The target is a bacterial transporter, or possibly one domain of it: MSGETDLSTLLQTLQPELSAEAFVFVSVPYAVSPTQLANALMVYKEDEGTTLILESSFASNEGFAVDSTFKRITCNVHSSLDAVGMTAVMSAALTKANISANVVAGYYHDHIFVPAGRADEAITVLLELANPS

The starting minibinder is: GNLTFRQTTTPDEVEFDGRKYPVYKVEAYVRLDDVTVEQTSKIQVDPDRGRLAIQTMKIGDKEREMVLWLGPH

Folding the sequences together gives this model.
Amino acid sequence: MSGETDLSTLLQTLQPELSAEAFVFVSVPYAVSPTQLANALMVYKEDEGTTLILESSFASNEGFAVDSTFKRITCNVHSSLDAVGMTAVMSAALTKANISANVVAGYYHDHIFVPAGRADEAITVLLELANPS
Amino acid sequence: GNLTFRQTTTPDEVEFDGRKYPVYKVEAYVRLDDVTVEQTSKIQVDPDRGRLAIQTMKIGDKEREMVLWLGPH
Repeated sequence: MSGETDLSTLLQTLQPELSAEAFVFVSVPYAVSPTQLANALMVYKEDEGTTLILESSFASNEGFAVDSTFKRITCNVHSSLDAVGMTAVMSAALTKANISANVVAGYYHDHIFVPAGRADEAITVLLELANPS
Repeated sequence: GNLTFRQTTTPDEVEFDGRKYPVYKVEAYVRLDDVTVEQTSKIQVDPDRGRLAIQTMKIGDKEREMVLWLGPH
């Protein structure tokens, strides 16, 4: 695939899905336990420690703070090349709306985590990209 | 608002763990009113070796890089 991707075609494939579950980002300075590893949506090693994305209820049971929660928006784009453009457009829209966004690349989908209290607004912003008026 | 979008895909090469891998370099530029996003992804699409993706996203002056390696399974 070479050349420019058609924006209107790309936006017509935008189907953001909002999770029912709430999540937290936590950092552990030590080794991640097997239980934490089995329940983490993402494990990312940083210089300061290991970041985990955990469902809020599990994180609470493990003794982590759960006062800053996020909802997951899943991007349903089949091509990893198309996903690059879609993620950039979604990030621009959320940034314009001043909504914090954490992008996590998965094997099948990109996921965007937004503050739980801004999640419905985030979905509205993204759907307006697909259907501007 | 006003939305400008450009995306290009070109062949490229990355070095990881002392080895060189052919990749696709995908460069996306988005401007939505006064917000600019530049994203570069270098994606190896080789079913026998898995997927390597190096993504850089710049919004204003902030830049992030994420390296994702998924094995062949």

All structures and effects on binding here are computed predictions, presumably reasonable guesses, and none is measured.

Q: Round 1 makes Q39K/R51L/M66Q/W69F. The binder's Gln39, on strand 3, rests on target Val84 and Ala88. Its Arg51 hydrogen-bonds to target Tyr107's backbone, its Met66 touches target Ala105, and its Trp69 has no steady partner. Is predicted binding weaker or stronger?

A: Stronger, so this variant becomes the baseline, the design that is mutated next. Binder Lys39 keeps target Val84 and forms a salt bridge with Asp110, while strand 1 gains backbone hydrogen bonds to target Gly3 and Thr5. The charge pair plausibly helps, though no mutation is isolated.

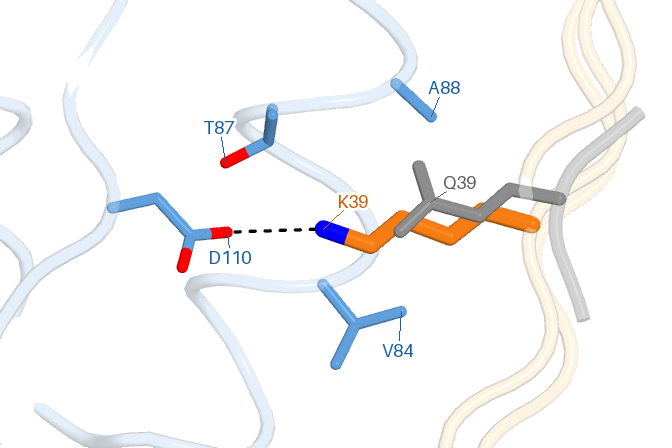
Q39K beside target Val84 and Asp110, with the old side chain gray, the new one orange and target residues blue. Throughout, dashed lines are the polar contacts of just the one model drawn; the text goes by what most predictions agree on, which may be fewer bonds.

Q: Round 2 makes R6N/D33E/V35N/R64M. Binder Asp33, in a loop, pairs with target Lys96, and binder Val35 touches target Ala92, Thr95 and Lys96. Both arginines make only glancing contact. Is the variant modelled as tighter or looser?

A: Looser, and the baseline stays. Binder Glu33 keeps the salt bridge and Asn6 hydrogen-bonds to target Glu4, but binder Asn35 loses target Ala92. A polar amide may suit that helix face less well than valine.

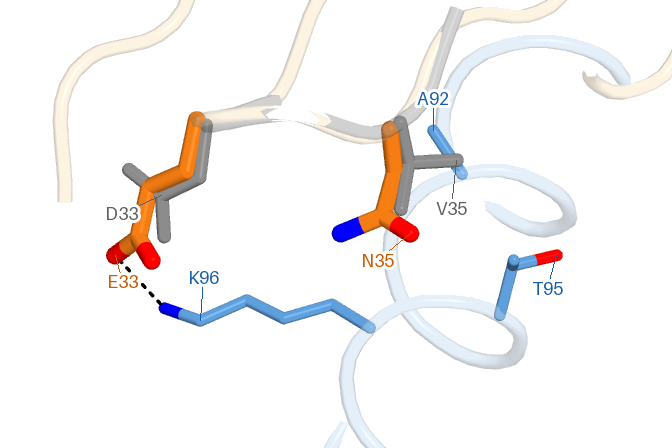
V35N and D33E beside target Ala92, Thr95 and Lys96.

Q: Round 3 makes F5I/Q7M/L51K/I54A. On binder strand 1, Phe5 sits among target Thr5, Leu7, Leu10, Gly85 and Val89. Binder Gln7 hydrogen-bonds to target Thr5 and the backbone of Leu81 and Gly85. Binder Leu51 touches target Tyr107, and binder Ile54 has no steady partner. How should predicted binding rank?

A: Far below the baseline, which stays. No reliable complex emerges. Methionine cannot reproduce glutamine's side-chain hydrogen bonds, which is one possible cause.

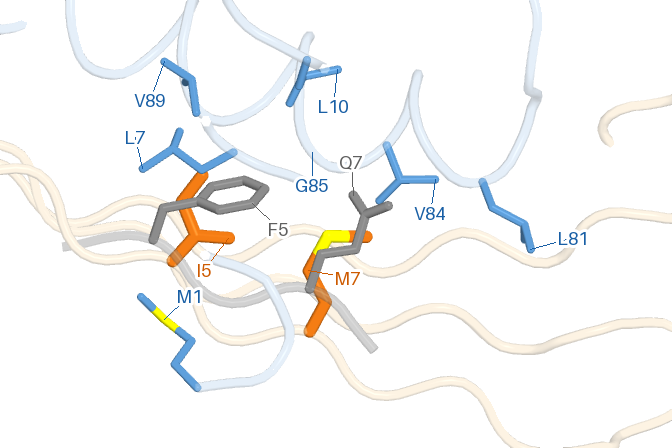
Q7M and F5I near target Leu7, Leu81 and Gly85.

Q: Round 4 makes A28Y/R64Y. Binder Ala28, on strand 2, grazes target Val84, Gly85 and Ala88, and binder Arg64 grazes target Val103. Is expected binding increased, decreased or unchanged?

A: Greatly decreased, so neither mutation is kept. The binder cannot be placed with confidence, perhaps because tyrosine at position 28 is too bulky so near the target helix.

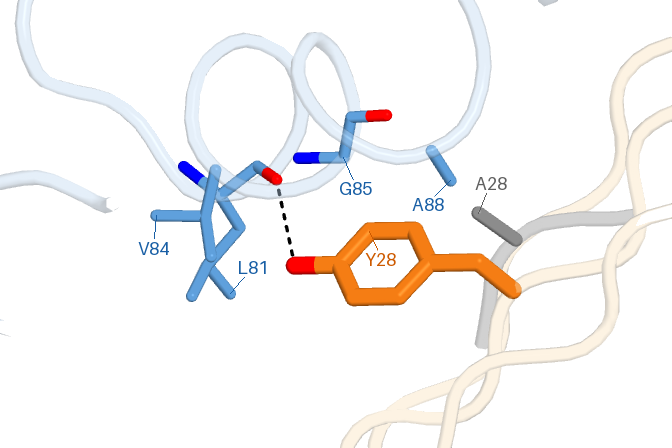
A28Y facing target Val84, Gly85 and Ala88.

Q: Round 5 makes S41M/Q44T/L51R/Q55K. Binder Ser41, on strand 3, touches target Val84, and binder Leu51 touches target Tyr107. Binder Gln55, on strand 4, just reaches target Ala105, while binder Gln44 has no steady partner. Is predicted binding weaker or stronger?

A: Stronger, and all four mutations join the baseline. Binder Met41 covers target Leu81 and Val84. Binder Lys55 forms a salt bridge with target Asp110 and hydrogen-bonds to the backbone of Gly106 and Tyr107, while binder Arg51 hydrogen-bonds to target Tyr108. Fuller hydrophobic packing and better charge matching may both contribute.

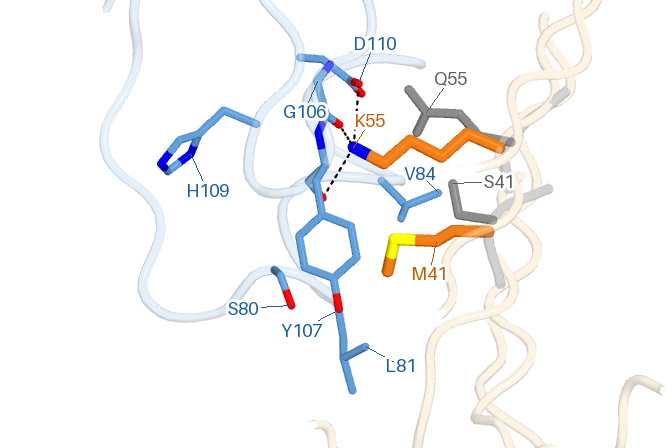
Q55K and S41M with target Leu81, Val84, Gly106, Tyr107 and Asp110.

Q: Round 6 makes F5Y/K55E. Binder Phe5 occupies the patch around target Leu7, Leu10 and Val89, and binder Lys55 pairs with target Asp110. Is computed binding tighter or looser?

A: Much looser, so the baseline holds. Binder Tyr5 keeps most of the ring's contacts, though strand 1 loses a backbone hydrogen bond. Binder Glu55 puts a negative charge beside target Asp110, making repulsion a likely contributor.

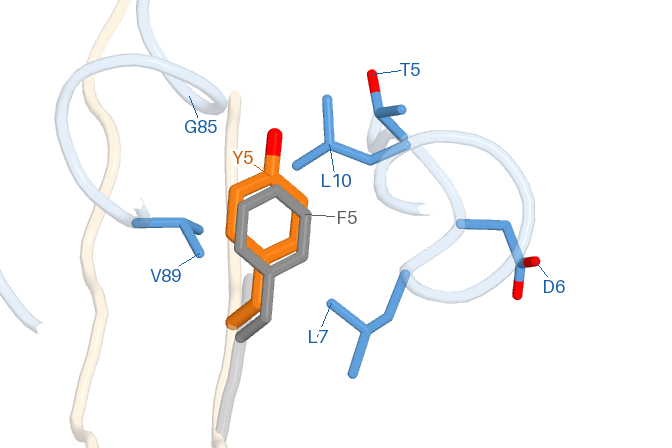
F5Y among target Leu7, Leu10, Gly85 and Val89.

Q: Round 7 makes L3E/F5I/V30I/R51K. Binder Leu3 and Phe5 share the patch around target Leu7. Binder Val30 lies on target Ala88, Val89 and Ala92, and binder Arg51 engages target Tyr107 and Tyr108. Where does predicted binding rank?

A: About level with the baseline, which is retained. The binder's Ile30 and Lys51 preserve their predecessors' contacts, but its Glu3 has no steady partner and its Ile5 touches only target Leu7. The contacts do not explain why these losses cost so little.

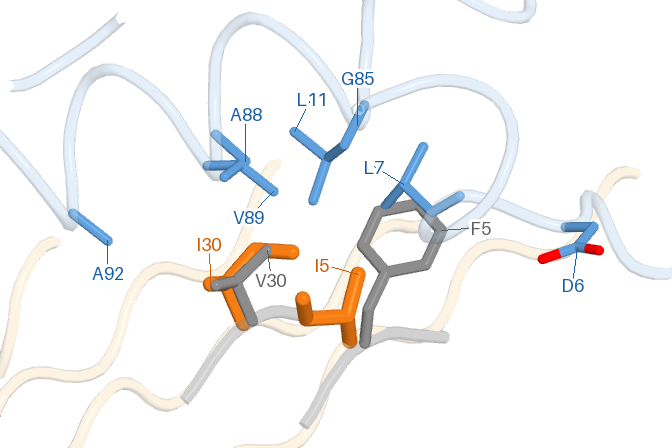
F5I and V30I near target Leu7, Ala88, Val89 and Ala92.

Q: Round 8 makes F5A/A28E/R51D/E65N. Binder Phe5 fills its hydrophobic patch, and binder Ala28 now rests on target Val84. Binder Arg51 meets target Tyr107 and Tyr108, and binder Glu65 skims target Val103 and Ala105. Is modelled binding increased, decreased or unchanged?

A: Sharply decreased, and the variant is dropped. Its placement is uncertain. Removing the ring and pressing a carboxylate against a nonpolar helix face could both hurt.

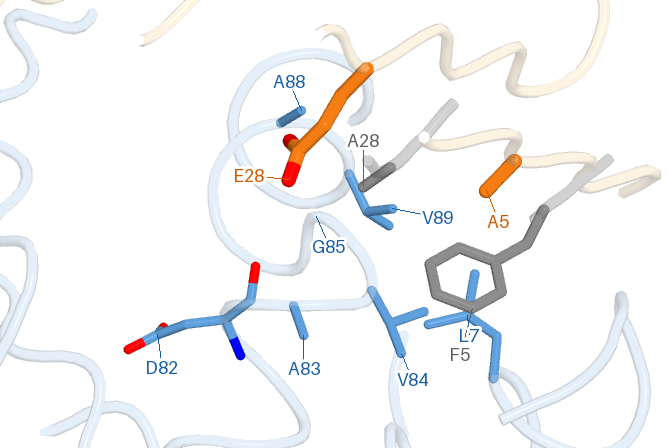
F5A and A28E near target Leu7, Val84 and Val89.

Q: Round 9 makes Q7I/V37I/A53L/M57Q. Binder Gln7 hydrogen-bonds to target Thr5, Leu81 and Gly85, and binder Val37 touches target Ala88, Ser91 and Ala92. On binder strand 4, Ala53 and Met57 meet target Tyr107 and Val103, respectively. Is expected binding weaker or stronger?

A: Far weaker, leaving the baseline in place. There is no dependable complex to inspect, but losing the amide at position 7 or crowding position 53 might be responsible.

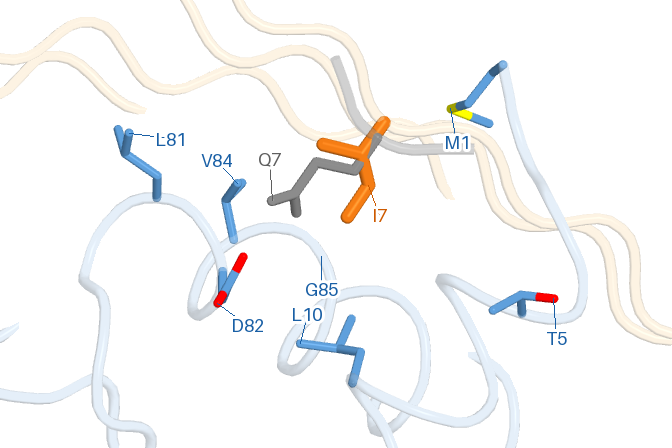
Q7I near target Thr5, Leu81 and Gly85.

Q: Round 10 makes F5V/A28I/V30I/M57Q. Binder Phe5, Ala28 and Val30 line the target helix from Val84 to Ala92, and binder Met57 touches target Val103. Is the variant predicted to be tighter or looser?

A: Much looser, and it is set aside. No clear binding arrangement appears. As in round 4, a larger residue at position 28 may not fit, although the other mutations could share the blame.

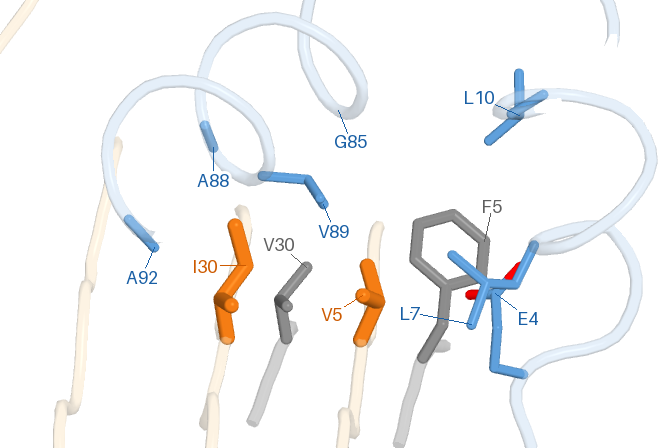
F5V and V30I near target Leu7, Leu10, Val89 and Ala92.

Q: Round 11 makes F5N/L52W. Binder Phe5 nestles against target Leu7, Leu10 and Val89, while binder Leu52, on strand 4, brushes target Tyr107. How does computed binding rank?

A: Far below the baseline, which continues. The binding geometry is unresolved. Asparagine probably suits the hydrophobic patch poorly, but the tryptophan's effect cannot be separated.

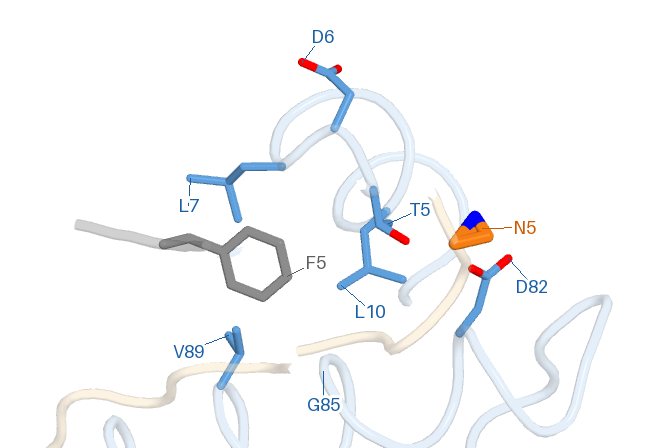
F5N, laid onto the earlier design's pose, near target Leu7, Leu10 and Val89.

Q: Round 12 makes A28L/R51A. Binder Ala28 touches target Val84, and binder Arg51 contacts target Tyr107 and Tyr108. Is predicted binding increased, decreased or unchanged?

A: Greatly decreased, with no trustworthy placement, so the baseline stays. An earlier baseline manages without arginine at position 51, which makes bulk at position 28 the likelier cause.

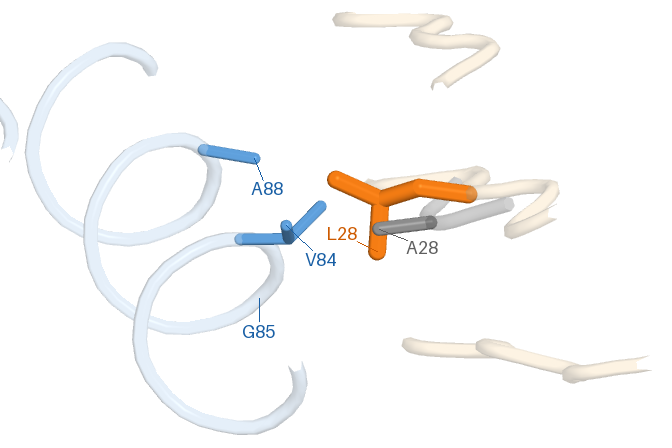
A28L facing target Val84, Gly85 and Ala88.

Q: Round 13 makes M41S/F69W, restoring two starting residues. Binder Met41 covers target Leu81 and Val84, and binder Phe69, on strand 5, now lies against target Gly106 and Tyr107. Is modelled binding weaker or stronger?

A: Weaker, so Met41 and Phe69 stay. Binder Ser41 scarcely reaches target Val84, binder Trp69 has no steady contact, and strand 1 loses backbone hydrogen bonds. New contacts from binder Gln66 and Leu68 apparently do not compensate.

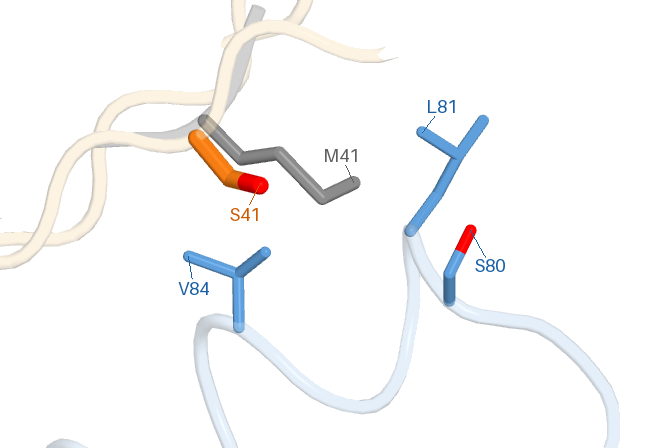
M41S beside target Ser80, Leu81 and Val84.

Q: Round 14 makes V45S/H73Q. Binder Val45 and His73 are loop residues without steady target contacts. Is expected binding tighter or looser?

A: Tighter, and both mutations enter the baseline. Neither new residue steadily touches the target. Elsewhere, binder Leu3 and Leu32 gain target Leu129, binder Phe5 gains target Asp6, and binder Arg51 eases off target Tyr107. A small shift in seating is possible, but direct contacts do not explain the gain.

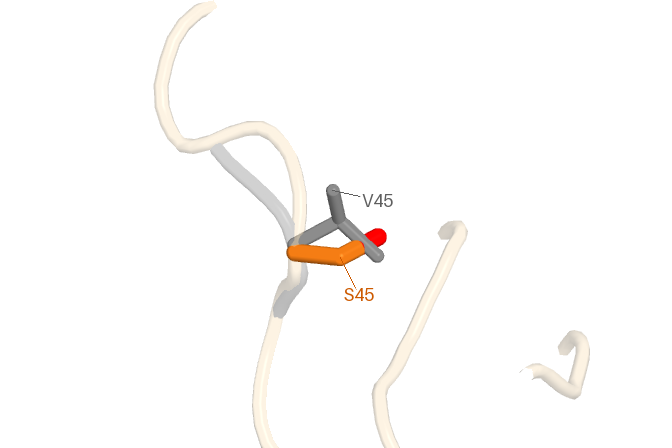
V45S, with no target residue close enough to be drawn.

Q: Round 15 makes F5L/V37M. Binder Phe5 spans target Thr5, Asp6, Leu7, Leu10, Gly85 and Val89, and binder Val37 sits on target Ala88, Ser91 and Ala92. Where should predicted binding rank?

A: Far below the baseline, which is kept. Binder Leu5 retains only target Leu7, while binder Met37 keeps valine's partners. Round 7 tolerates a similar loss at position 5, so leucine's shape or methionine's extra length may matter here.

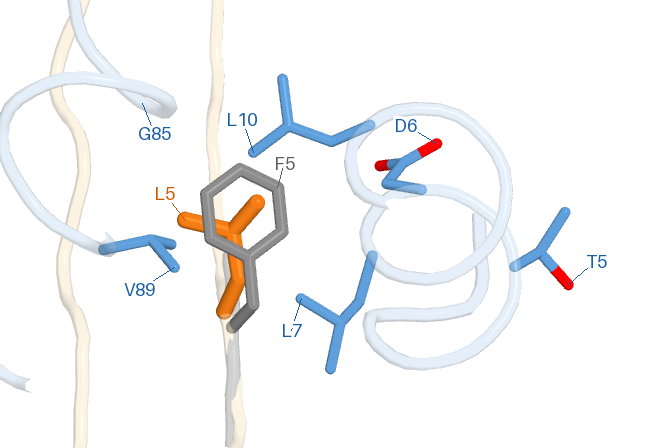
F5L near target Leu7, Leu10, Gly85 and Val89.

Q: Round 16 makes L3E/F5V/Q7I/K39Q. Binder Leu3 and Phe5 pack around target Leu7, binder Gln7 hydrogen-bonds to target Thr5, Leu81 and Gly85, and binder Lys39 pairs with target Asp110. Is computed binding increased, decreased or unchanged?

A: Steeply decreased, and nothing is carried forward. No convincing complex forms, plausibly because packing, hydrogen bonding and charge pairing are disturbed together.

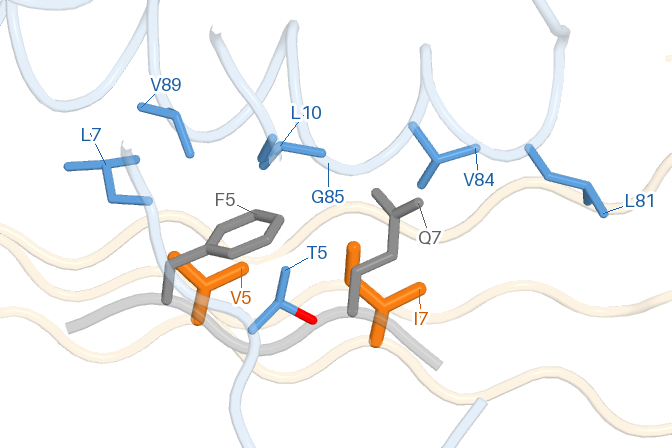
Q7I and F5V near target Thr5, Leu7, Leu81 and Gly85.

Q: Round 17 makes K39Q/M41S/K55Q/F69W. Both binder lysines pair with target Asp110, binder Met41 covers target Leu81 and Val84, and binder Phe69 touches target Ala105, Gly106 and Tyr107. Is predicted binding weaker or stronger?

A: Far weaker, so the baseline stands. Both salt bridges vanish, binder Ser41 touches only target Val84, and binder Trp69 lacks a steady partner. The drop is larger than in round 13, suggesting that the lysines together matter, though the baselines differ.

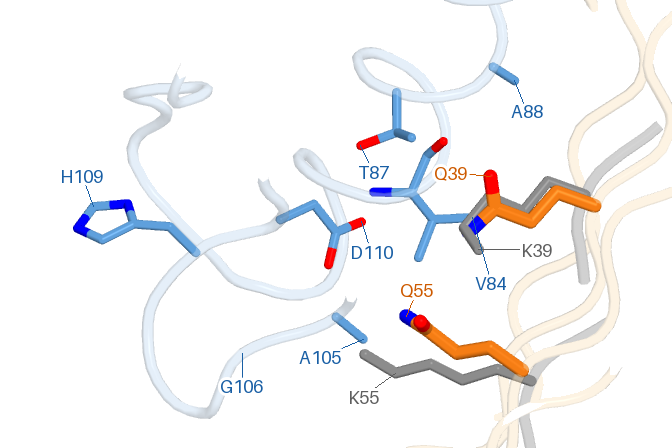
K39Q and K55Q near target Val84, Ala105 and Asp110.

Q: Round 18 makes L3I/P11N/I43F/R51V. Binder Leu3 touches target Leu7 and Leu129, and binder Ile43 rests on target Tyr107. Binder Pro11 grazes target Met1 and Ser2, and binder Arg51 grazes target Tyr107 and Tyr108. Is modelled binding tighter or looser?

A: Much looser, and the baseline remains. Phenylalanine might crowd target Tyr107, but without a reliable structure the cause stays open.

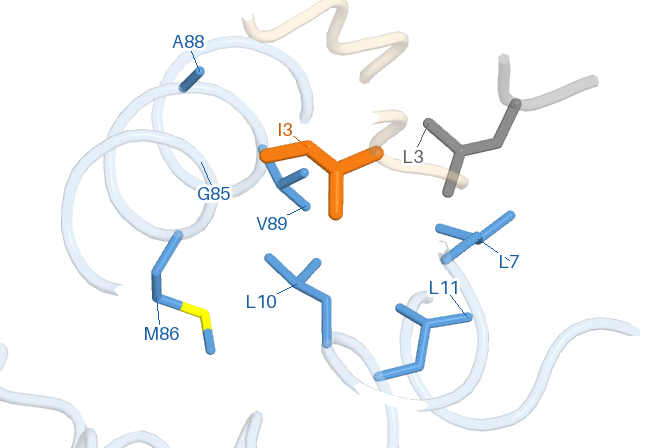
L3I, laid onto the earlier design's pose, near target Leu7, Leu10 and Leu11.

The best design comes from round 14 and is predicted to bind far better than the start. It carries Q39K/S41M/Q44T/V45S/Q55K/M66Q/W69F/H73Q: GNLTFRQTTTPDEVEFDGRKYPVYKVEAYVRLDDVTVEKTMKITSDPDRGRLAIKTMKIGDKEREQVLFLGPQ

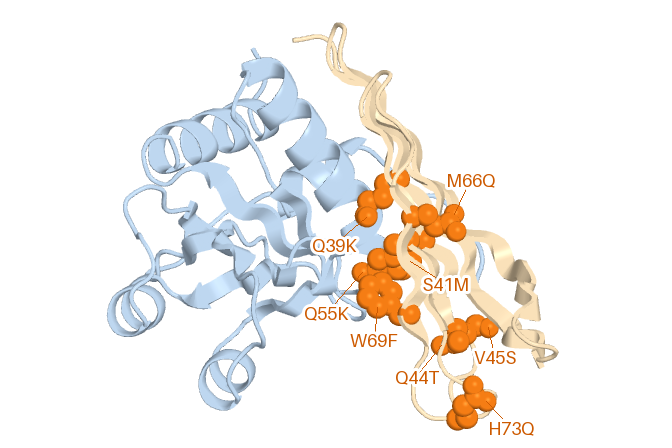
The final complex, with the target pale blue, the binder pale orange and side chains that differ from the start as orange spheres.

The predictions favor a largely nonpolar binder sheet laid along the target's helical surface from Leu81 to Lys96. On the binder, that means a small alanine at 28, compact hydrophobic residues at 30, 35 and 37, and a longer methionine at 41. Binder Phe5 fills the patch around target Leu7, although isoleucine is tolerated in one combination, and binder Phe69 lies against target Gly106 and Tyr107. The favored polar contacts are binder Gln7 hydrogen-bonding to the target backbone and binder Lys39 and Lys55 pairing with target Asp110.

Because the mutations come in groups, these preferences are inferences. On the binder, the predictions argue against bulk at 28, small or polar residues at 5, a polar residue at 35, a nonpolar one at 7, and a negative charge facing target Asp110.